# Edits to a minibinder against V-type ATP synthase subunit F

Target, bacterial V-type ATP synthase subunit F: MVEKIAVIGDKDSVLAFRSVGVEVFDATTASEAKALVRKLSQEQYAVVIIAENLAEQIPDVLEKVKTQSFPAIVPIPTTAESSGFGMKGIKNNVEKAIGIDIIFNKEDKQ

Starting binder, 87 residues in three helices: DKKIKLSDLEDLLEYLDEFEKRYEELTKQVKDKEKRESLKRIFKMLIELSKAYVAFAVKNGIDIDEFKSFIQNFYKAVVKLAKKMNQ

Computed backbone of the complex, before any changes:
């Protein structure tokens, strides 16, 4: 039965999604993204969400997966840089994404 | 400006609620009970992922049009799945 959802992207872009029950896979290079897409396309995923910057780098693999009934490939836009420097401050956001009310308390109404 | 702010939260949640209604309509069109229940589970996961993305979008100032495009891509994926499940 095809019921699982996977998210592929750099750690800063994808860790927030772990709390919702989707499977999260860290990839920062085209080579890592290709390997994951090939592996996951042979497993029981209904949807594979992939960071847009990675998707743009692996069109050949994505076109091959499109010939299959599953998974559906969905690019996700992010603002995170692919460099490593912007990612350190986001490690704590996994817990803050879980606690959405913390974010709202910090951002006063504008 | 097009960047999402905390003040946009209610509008974004209302936008997601509209898609929840669309997903419910779509599941009613799937005749096979087992396939319909599978689609409902996928739908629940996509809605929860969309809510988590709201928090990300507020924090990172995602462009509102990019946010809506992403949600539409989820809907398109679900439509494709439902069509395949009816075949």
């Amino acid at each position: 039965m095809v019921e699982k959802i996977a998210v592929i992207g750099d750690k800063d872009s994808v860790l927030a999604f772990r709390s919702v029950g989707v499977e999260v896979f860290d990839a920062t290079t085209a080579s890592e993204a290709k390997a994951l897409v090939r592996k996951l396309s042979q497993e029981q995923y209904a949807v594979v969400i992939i960071a847009e910057n990675l998707a743009e780098q692996i069109p050949d693999v994505l076109e091959k997966v499109k010939t299959q009934s599953f998974p559906a490939i969905v690019p996700i836009p992010t603002t995170a840089e692919s460099s490593g420097f912007g990612m350190k401050g986001i490690k704590n956001n996994v817990e803050k994404a879980i606690g959405i009310d913390i974010i709202f308390n910090k951002e006063d109404k504008q | 400006d097009k960047k999402i702010k905390l003040s946009d939260l209610e509008d974004l949640l209302e936008y997601l609620d509209e898609f929840e209604k669309r997903y419910e309509e779509l599941t009613k069109q799937v005749k096979d009970k087992e396939k319909r229940e599978s689609l409902k589970r996928i739908f629940k996961m996509l809605i929860e992922l969309s809510k988590a993305y709201v928090a990300f979008a507020v924090k990172n100032g995602i462009d509102i049009d990019e946010f809506k495009s992403f949600i539409q891509n989820f809907y398109k994926a679900v439509v494709k799945l439902a069509k395949k499940m009816n075949q």

The target site spans largely hydrophobic strands (I5, V47, I49, V74), a helix bearing A16 and F17, and loops that include E3, G21, F70 and P77. The starting binder has no reliable pose. Every structure and binding effect described here is computed, not measured. Each mutant is made from, and compared with, the best design so far.

## M to K at position 45, E to D at position 48

Predicted binding is greatly improved, and both edits are kept. A defined pose emerges, with the binder's second helix placing K45 against target I5 and D48 against target V20. Lysine's long stem can cover a hydrophobic residue while its charge stays exposed, though either edit could be responsible.

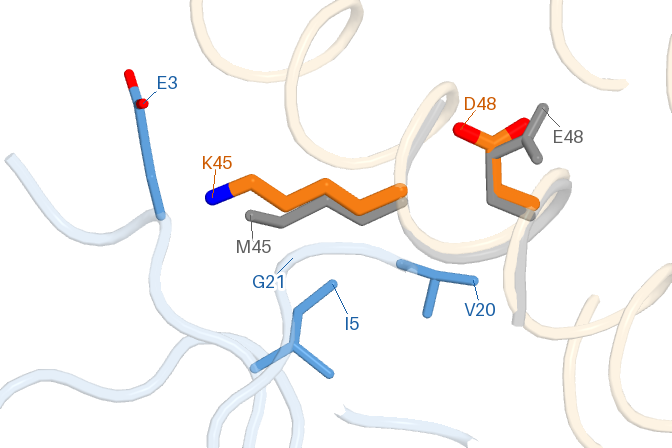
M to K at 45 and E to D at 48 near target I5 and V20, with the old binder laid onto the new pose (old side chains gray, new orange, target blue). Each close-up shows one of several predicted models, with close polar atoms joined by dashes; the text goes by what most predictions agree on, which may be fewer bonds.

## L to E at position 46, E to K at 66, F to I at 70, F to Y at 74

The predicted effect is strongly negative, leaving no reliable pose. In the parent, binder L46 touches target I5, and the binder's two phenylalanines cover target I49 and V74 through P77. Disturbing these hydrophobic contacts probably outweighs any relief from removing binder E66's negative charge near target E52.

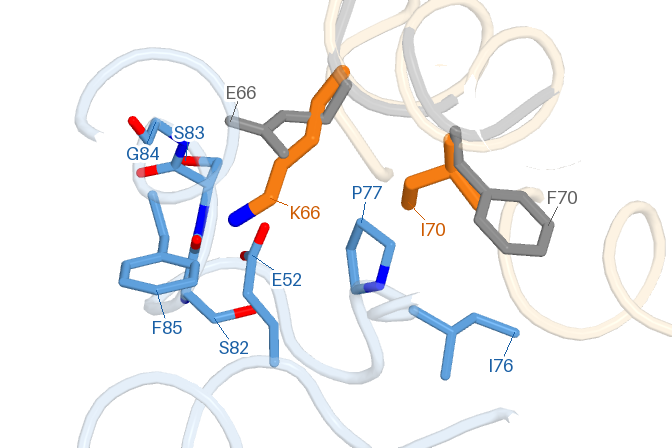
E to K at 66 and F to I at 70, laid onto the earlier pose near target E52, I76 and P77.

## K to H at position 45, I to A at position 62

The modelled interface deteriorates sharply, and the pose is lost. Histidine is shorter than the lysine lying on target I5 and mostly uncharged. Alanine is probably too small to replace the binder's loop isoleucine against target P77, T78 and T79.

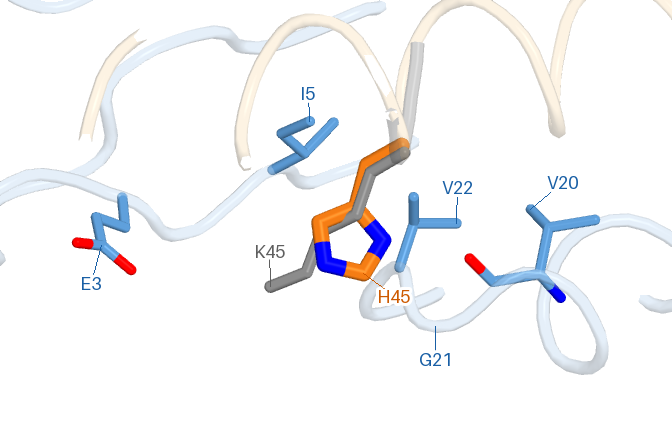
K to H at 45, laid onto the earlier pose near target E3, I5 and G21.

## L to V at position 46, F to Y at position 70

This pair is expected to reduce affinity greatly, with no dependable pose remaining. Both edits look conservative, but valine shortens the reach toward target I5, and tyrosine brings a hydroxyl to the nonpolar stretch from target V74 to P77.

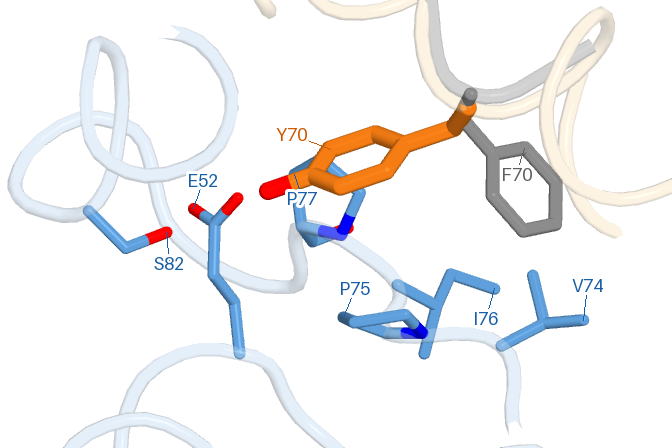
F to Y at 70, laid onto the earlier pose near target V74, I76 and P77.

## S to A at position 38, Y to D at 53, E to G at 66

The mutant is predicted to be highly deleterious and has no settled pose. It removes the binder serine that hydrogen-bonds to target E3 and the glutamate bonded to target G84's backbone. Losing binder Y53 may matter most, since it covers target F17, I76 and P77 and bonds to P77's backbone.

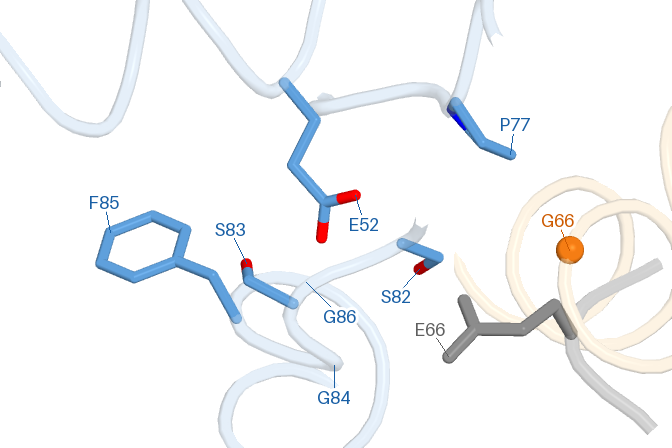
E to G at 66, with target E52, P77 and G84.

## N to S at position 73, F to L at 74, Y to D at 75

Predicted binding is improved, and all three third-helix edits carry forward. Binder L74 keeps the phenylalanine's contact with target V74 but not I49, S73 grazes target V74, and position 75 stays clear. Binder K45 gains target G21, while binder E66 loses its backbone bond. These small changes do not clearly explain the gain.

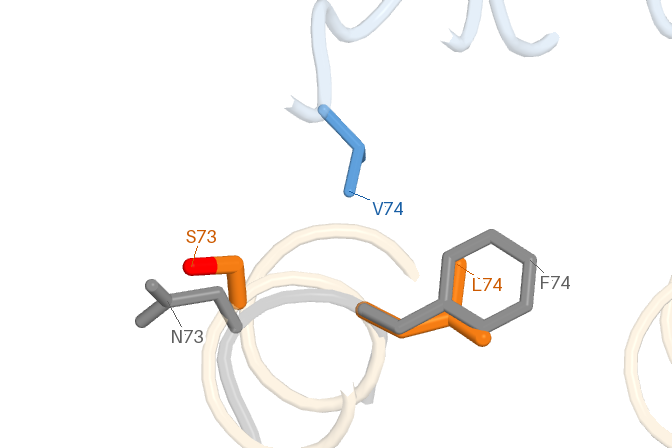
F to L at 74 and N to S at 73 beside target V74, with the old binder laid onto the new pose.

## F to E at position 19, F to S at 56, D to L at 65, F to M at 70

The modelled interface deteriorates greatly. Binder S56 gives up the ring's contacts with target S13 and T78, and M70 no longer reaches target V74. Binder L65 picks up target M87, apparently too little to offset two lost rings. Position 19 makes no lasting contact.

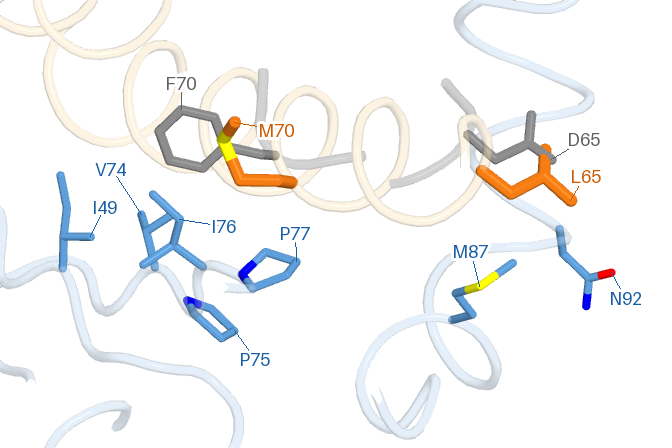
F to M at 70 and D to L at 65, with target V74, I76, P77 and M87.

## D to N at position 11, L to W at 12, I to L at 64, E to Y at 66

These edits are expected to reduce affinity. Binder Y66 removes the like charge near target E52 and adds contacts with target S82, G84 and K91. The other edited residues do not engage the target, and binder K45 loses target G21. The added contacts do not secure a gain, and the cause of the decline is unclear.

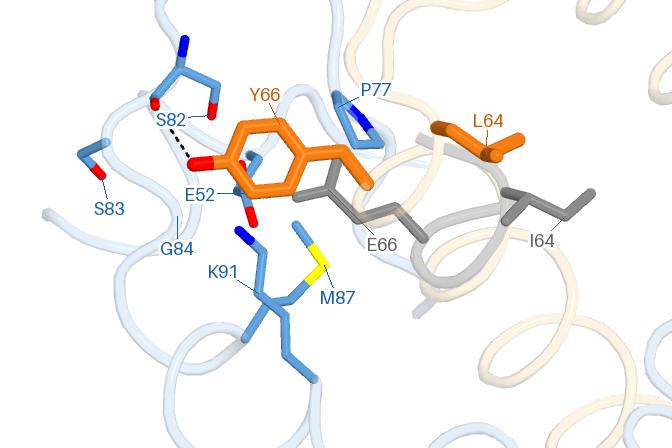
E to Y at 66 and I to L at 64, with target E52, P77, S82 and K91.

## K to Y at position 45, D to G at 48, D to A at 65, Q to E at 72

Predicted binding is much reduced, and the pose moves. Binder Y45 still covers target I5 and G21 but has no positive charge. Binder G48 only brushes target V20 and may weaken its helix, E72 loses target I100, and position 65 remains out of contact.

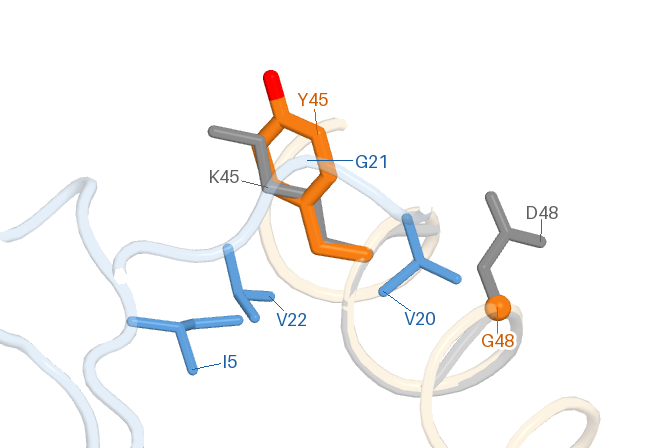
K to Y at 45 and D to G at 48 near target I5, V20 and G21, with the old binder laid onto the new pose.

## I to A at position 42, I to Q at 62, E to Q at 66, K to Y at 68

The combination is predicted to be neutral and is not kept. In a shifted pose, binder A42 still touches target E3, Q62 and Q66 touch target P77, and Y68 makes no lasting contact. Target E3 trades binder S38 for R41 and K45, so gains and losses may cancel.

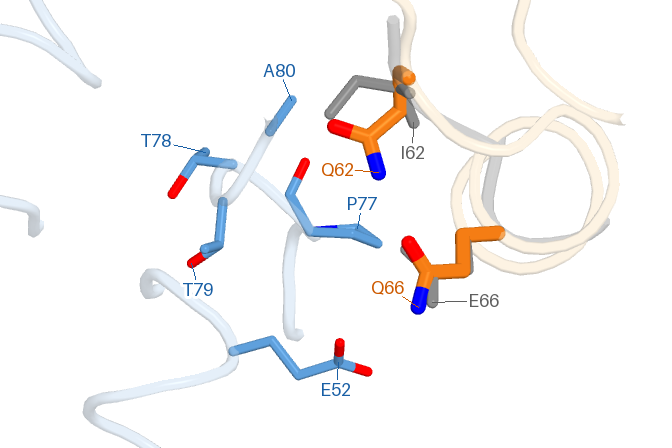
E to Q at 66 and I to Q at 62 near target E52 and P77, with the old binder laid onto the new pose.

## F to A at position 19, S to K at position 38

Predicted binding is essentially unchanged, so the best design so far stands. Binder position 19 lies outside the interface. Binder K38 rests on target M1 and E3 without serine's hydrogen bond, suggesting that this bond is dispensable.

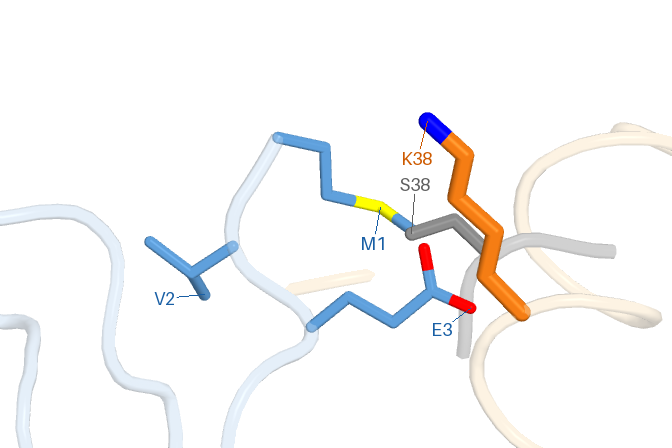
S to K at 38, with target M1, V2 and E3.

## K to Q at position 45, I to M at 62, L to N at 81

The predicted effect is severely negative, with no reliable pose. Binder position 45 loses its charge, and position 62 loses its branched shape against target P77 and T78. Polar asparagine is probably a poor substitute for the leucine against target A46 and F70.

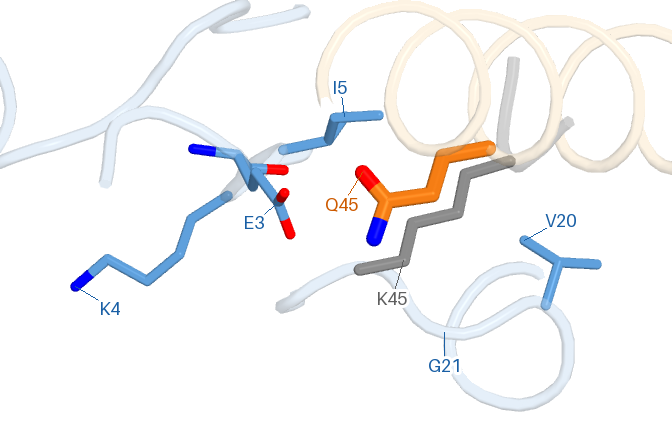
K to Q at 45, laid onto the earlier pose near target E3, I5 and G21.

## T to A at position 27, K to R at 45, I to K at 64, M to F at 85

This mutant is expected to enhance affinity and becomes the best design so far. As the pose adjusts, binder R45 keeps lysine's packing, adds a salt bridge to target E3, and hydrogen-bonds to the backbones of target E3 and G21. Arginine's broad guanidinium group can serve several acceptors at once. Binder F85 also meets target F70, so the credit may be shared, while A27 and K64 make no lasting contact.

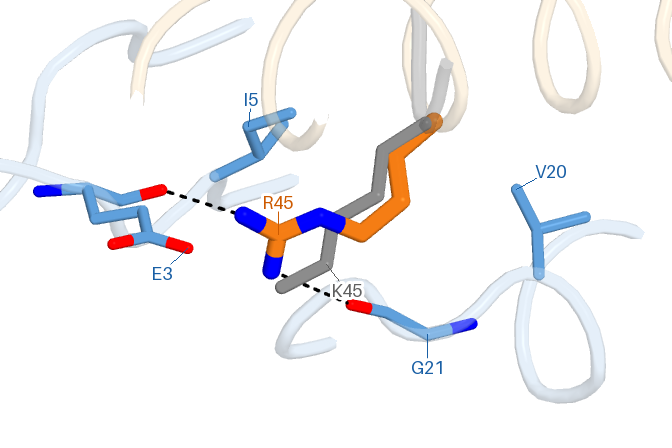
K to R at 45, with target E3, I5 and G21.

## R to Q at position 45, I to L at 62, L to I at 74

The modelled interface deteriorates. Binder Q45 retains target I5 and the backbone bond to G21 but loses both links to E3, consistent with a preference for positive charge here. Binder L62 only skims target P77 and T79, while I74 still touches target V74.

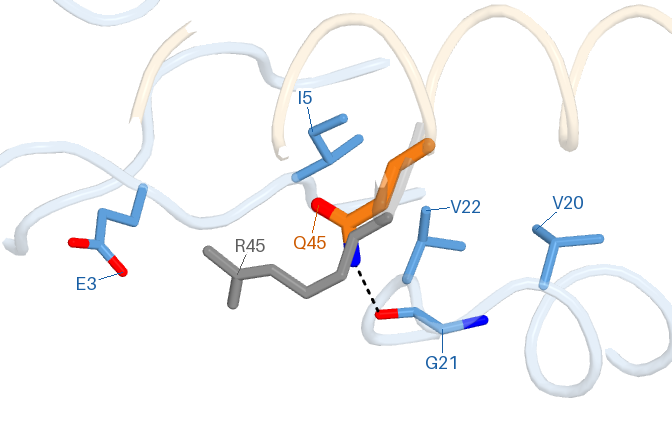
R to Q at 45, with target E3, I5 and G21.

## F to W at position 56, L to F at position 81

Predicted binding is greatly reduced. Binder W56 keeps the same target neighbors, and F81 adds target V47 and A72. However, the pose shifts, separating binder R45 from target G21 and binder L74 from target V74. The extra bulk may prevent close seating.

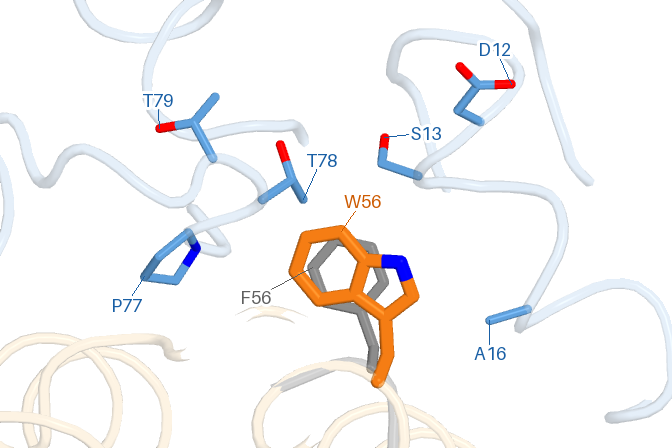
F to W at 56 near target S13, A16 and T78, with the old binder laid onto the new pose.

## L to Q at position 49, Y to H at position 53

The pair is predicted to be strongly deleterious. Binder Q49 loses target V22, and H53 keeps the backbone bond to target P77 but no longer packs against it. The pose moves, costing binder R45 its bond to target G21. Both edits add polarity beside target F17, which probably favors hydrophobic partners.

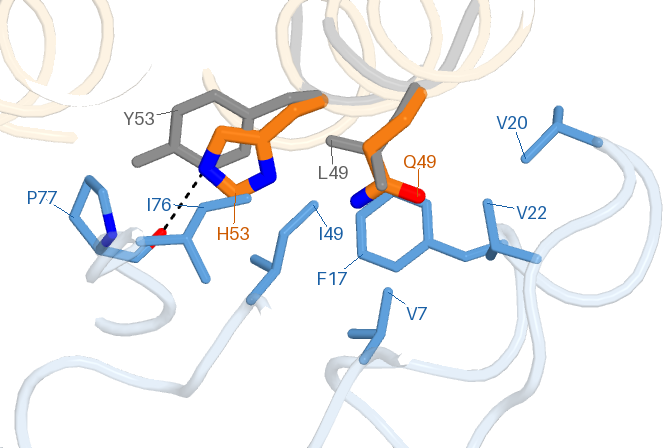
L to Q at 49 and Y to H at 53 near target F17, V22 and P77, with the old binder laid onto the new pose.

## D to L at position 48, A to I at position 52

The predicted effect is negligible, and neither edit is retained. Binder L48 sits more fully on target V20, and I52 extends alanine's contact with target F17 to A16 and V20. This patch seems to accept extra hydrophobic bulk without rewarding it.

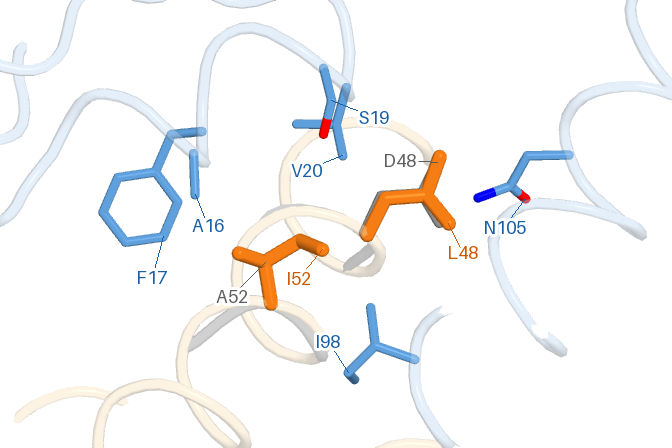
A to I at 52 and D to L at 48 near target A16, F17 and V20, with the old binder laid onto the new pose.

## K to M at position 3, I to M at 62, L to F at 81

These edits are expected to reduce affinity substantially. Binder M3 cannot make lysine's hydrogen bond to target E81's backbone, and M62 only grazes target P77. Binder F81 adds target V2, but F85 loses target F70 and R45 loses its salt bridge, again hinting at crowding around position 81.

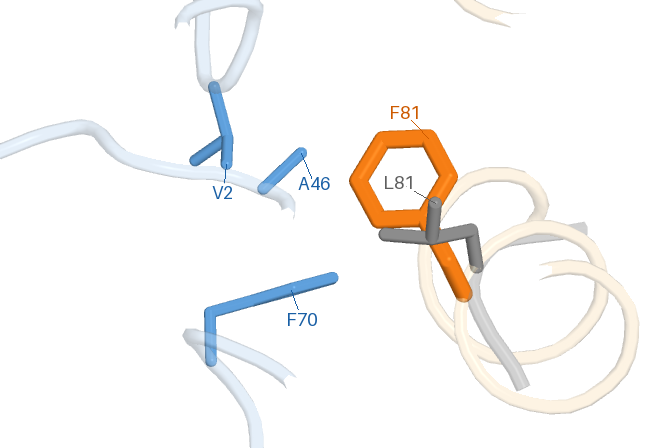
L to F at 81 near target V2, A46 and F70, with the old binder laid onto the new pose.

## The final design and what the target favors

The best design overall: DKKIKLSDLEDLLEYLDEFEKRYEELAKQVKDKEKRESLKRIFKRLIDLSKAYVAFAVKNGIDKDEFKSFIQSLDKAVVKLAKKFNQ

It carries A27, R45, D48, K64, S73, L74, D75 and F85. Its modelled interface is confident, and predicted binding is far better than at the start.

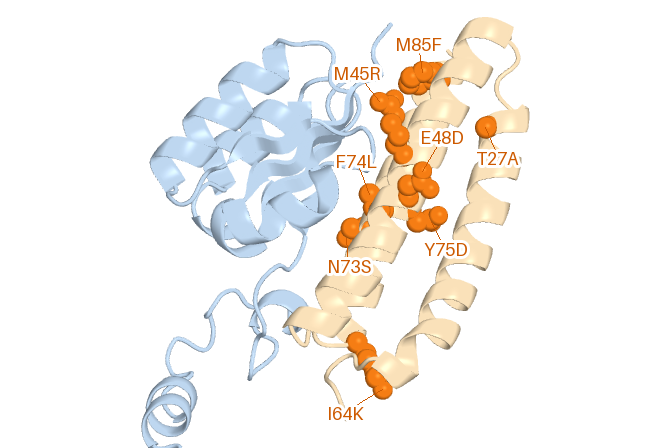
The final complex, with the target pale blue, the binder pale orange, and side chains that differ from the start as orange spheres.

The predictions favor a long, positive side chain at binder position 45, with arginine spanning target E3, I5 and G21. Beside it, they favor a hydrophobic face: binder L46 on target I5 and V47, L49 and Y53 around target F17, and F56 against target S13, A16 and T78. Binder I62, F70 and L74 cover the target's V74 to T79 stretch, while binder L81 and F85 meet target F70.

Binder positions 38, 48 and 52 appear more tolerant. The predictions argue against removing the charge at 45, adding polarity at 46, 49, 53 or 70, and changing size at 56 or 81. Because every mutant combines edits, these preferences are inferred from patterns and none is isolated.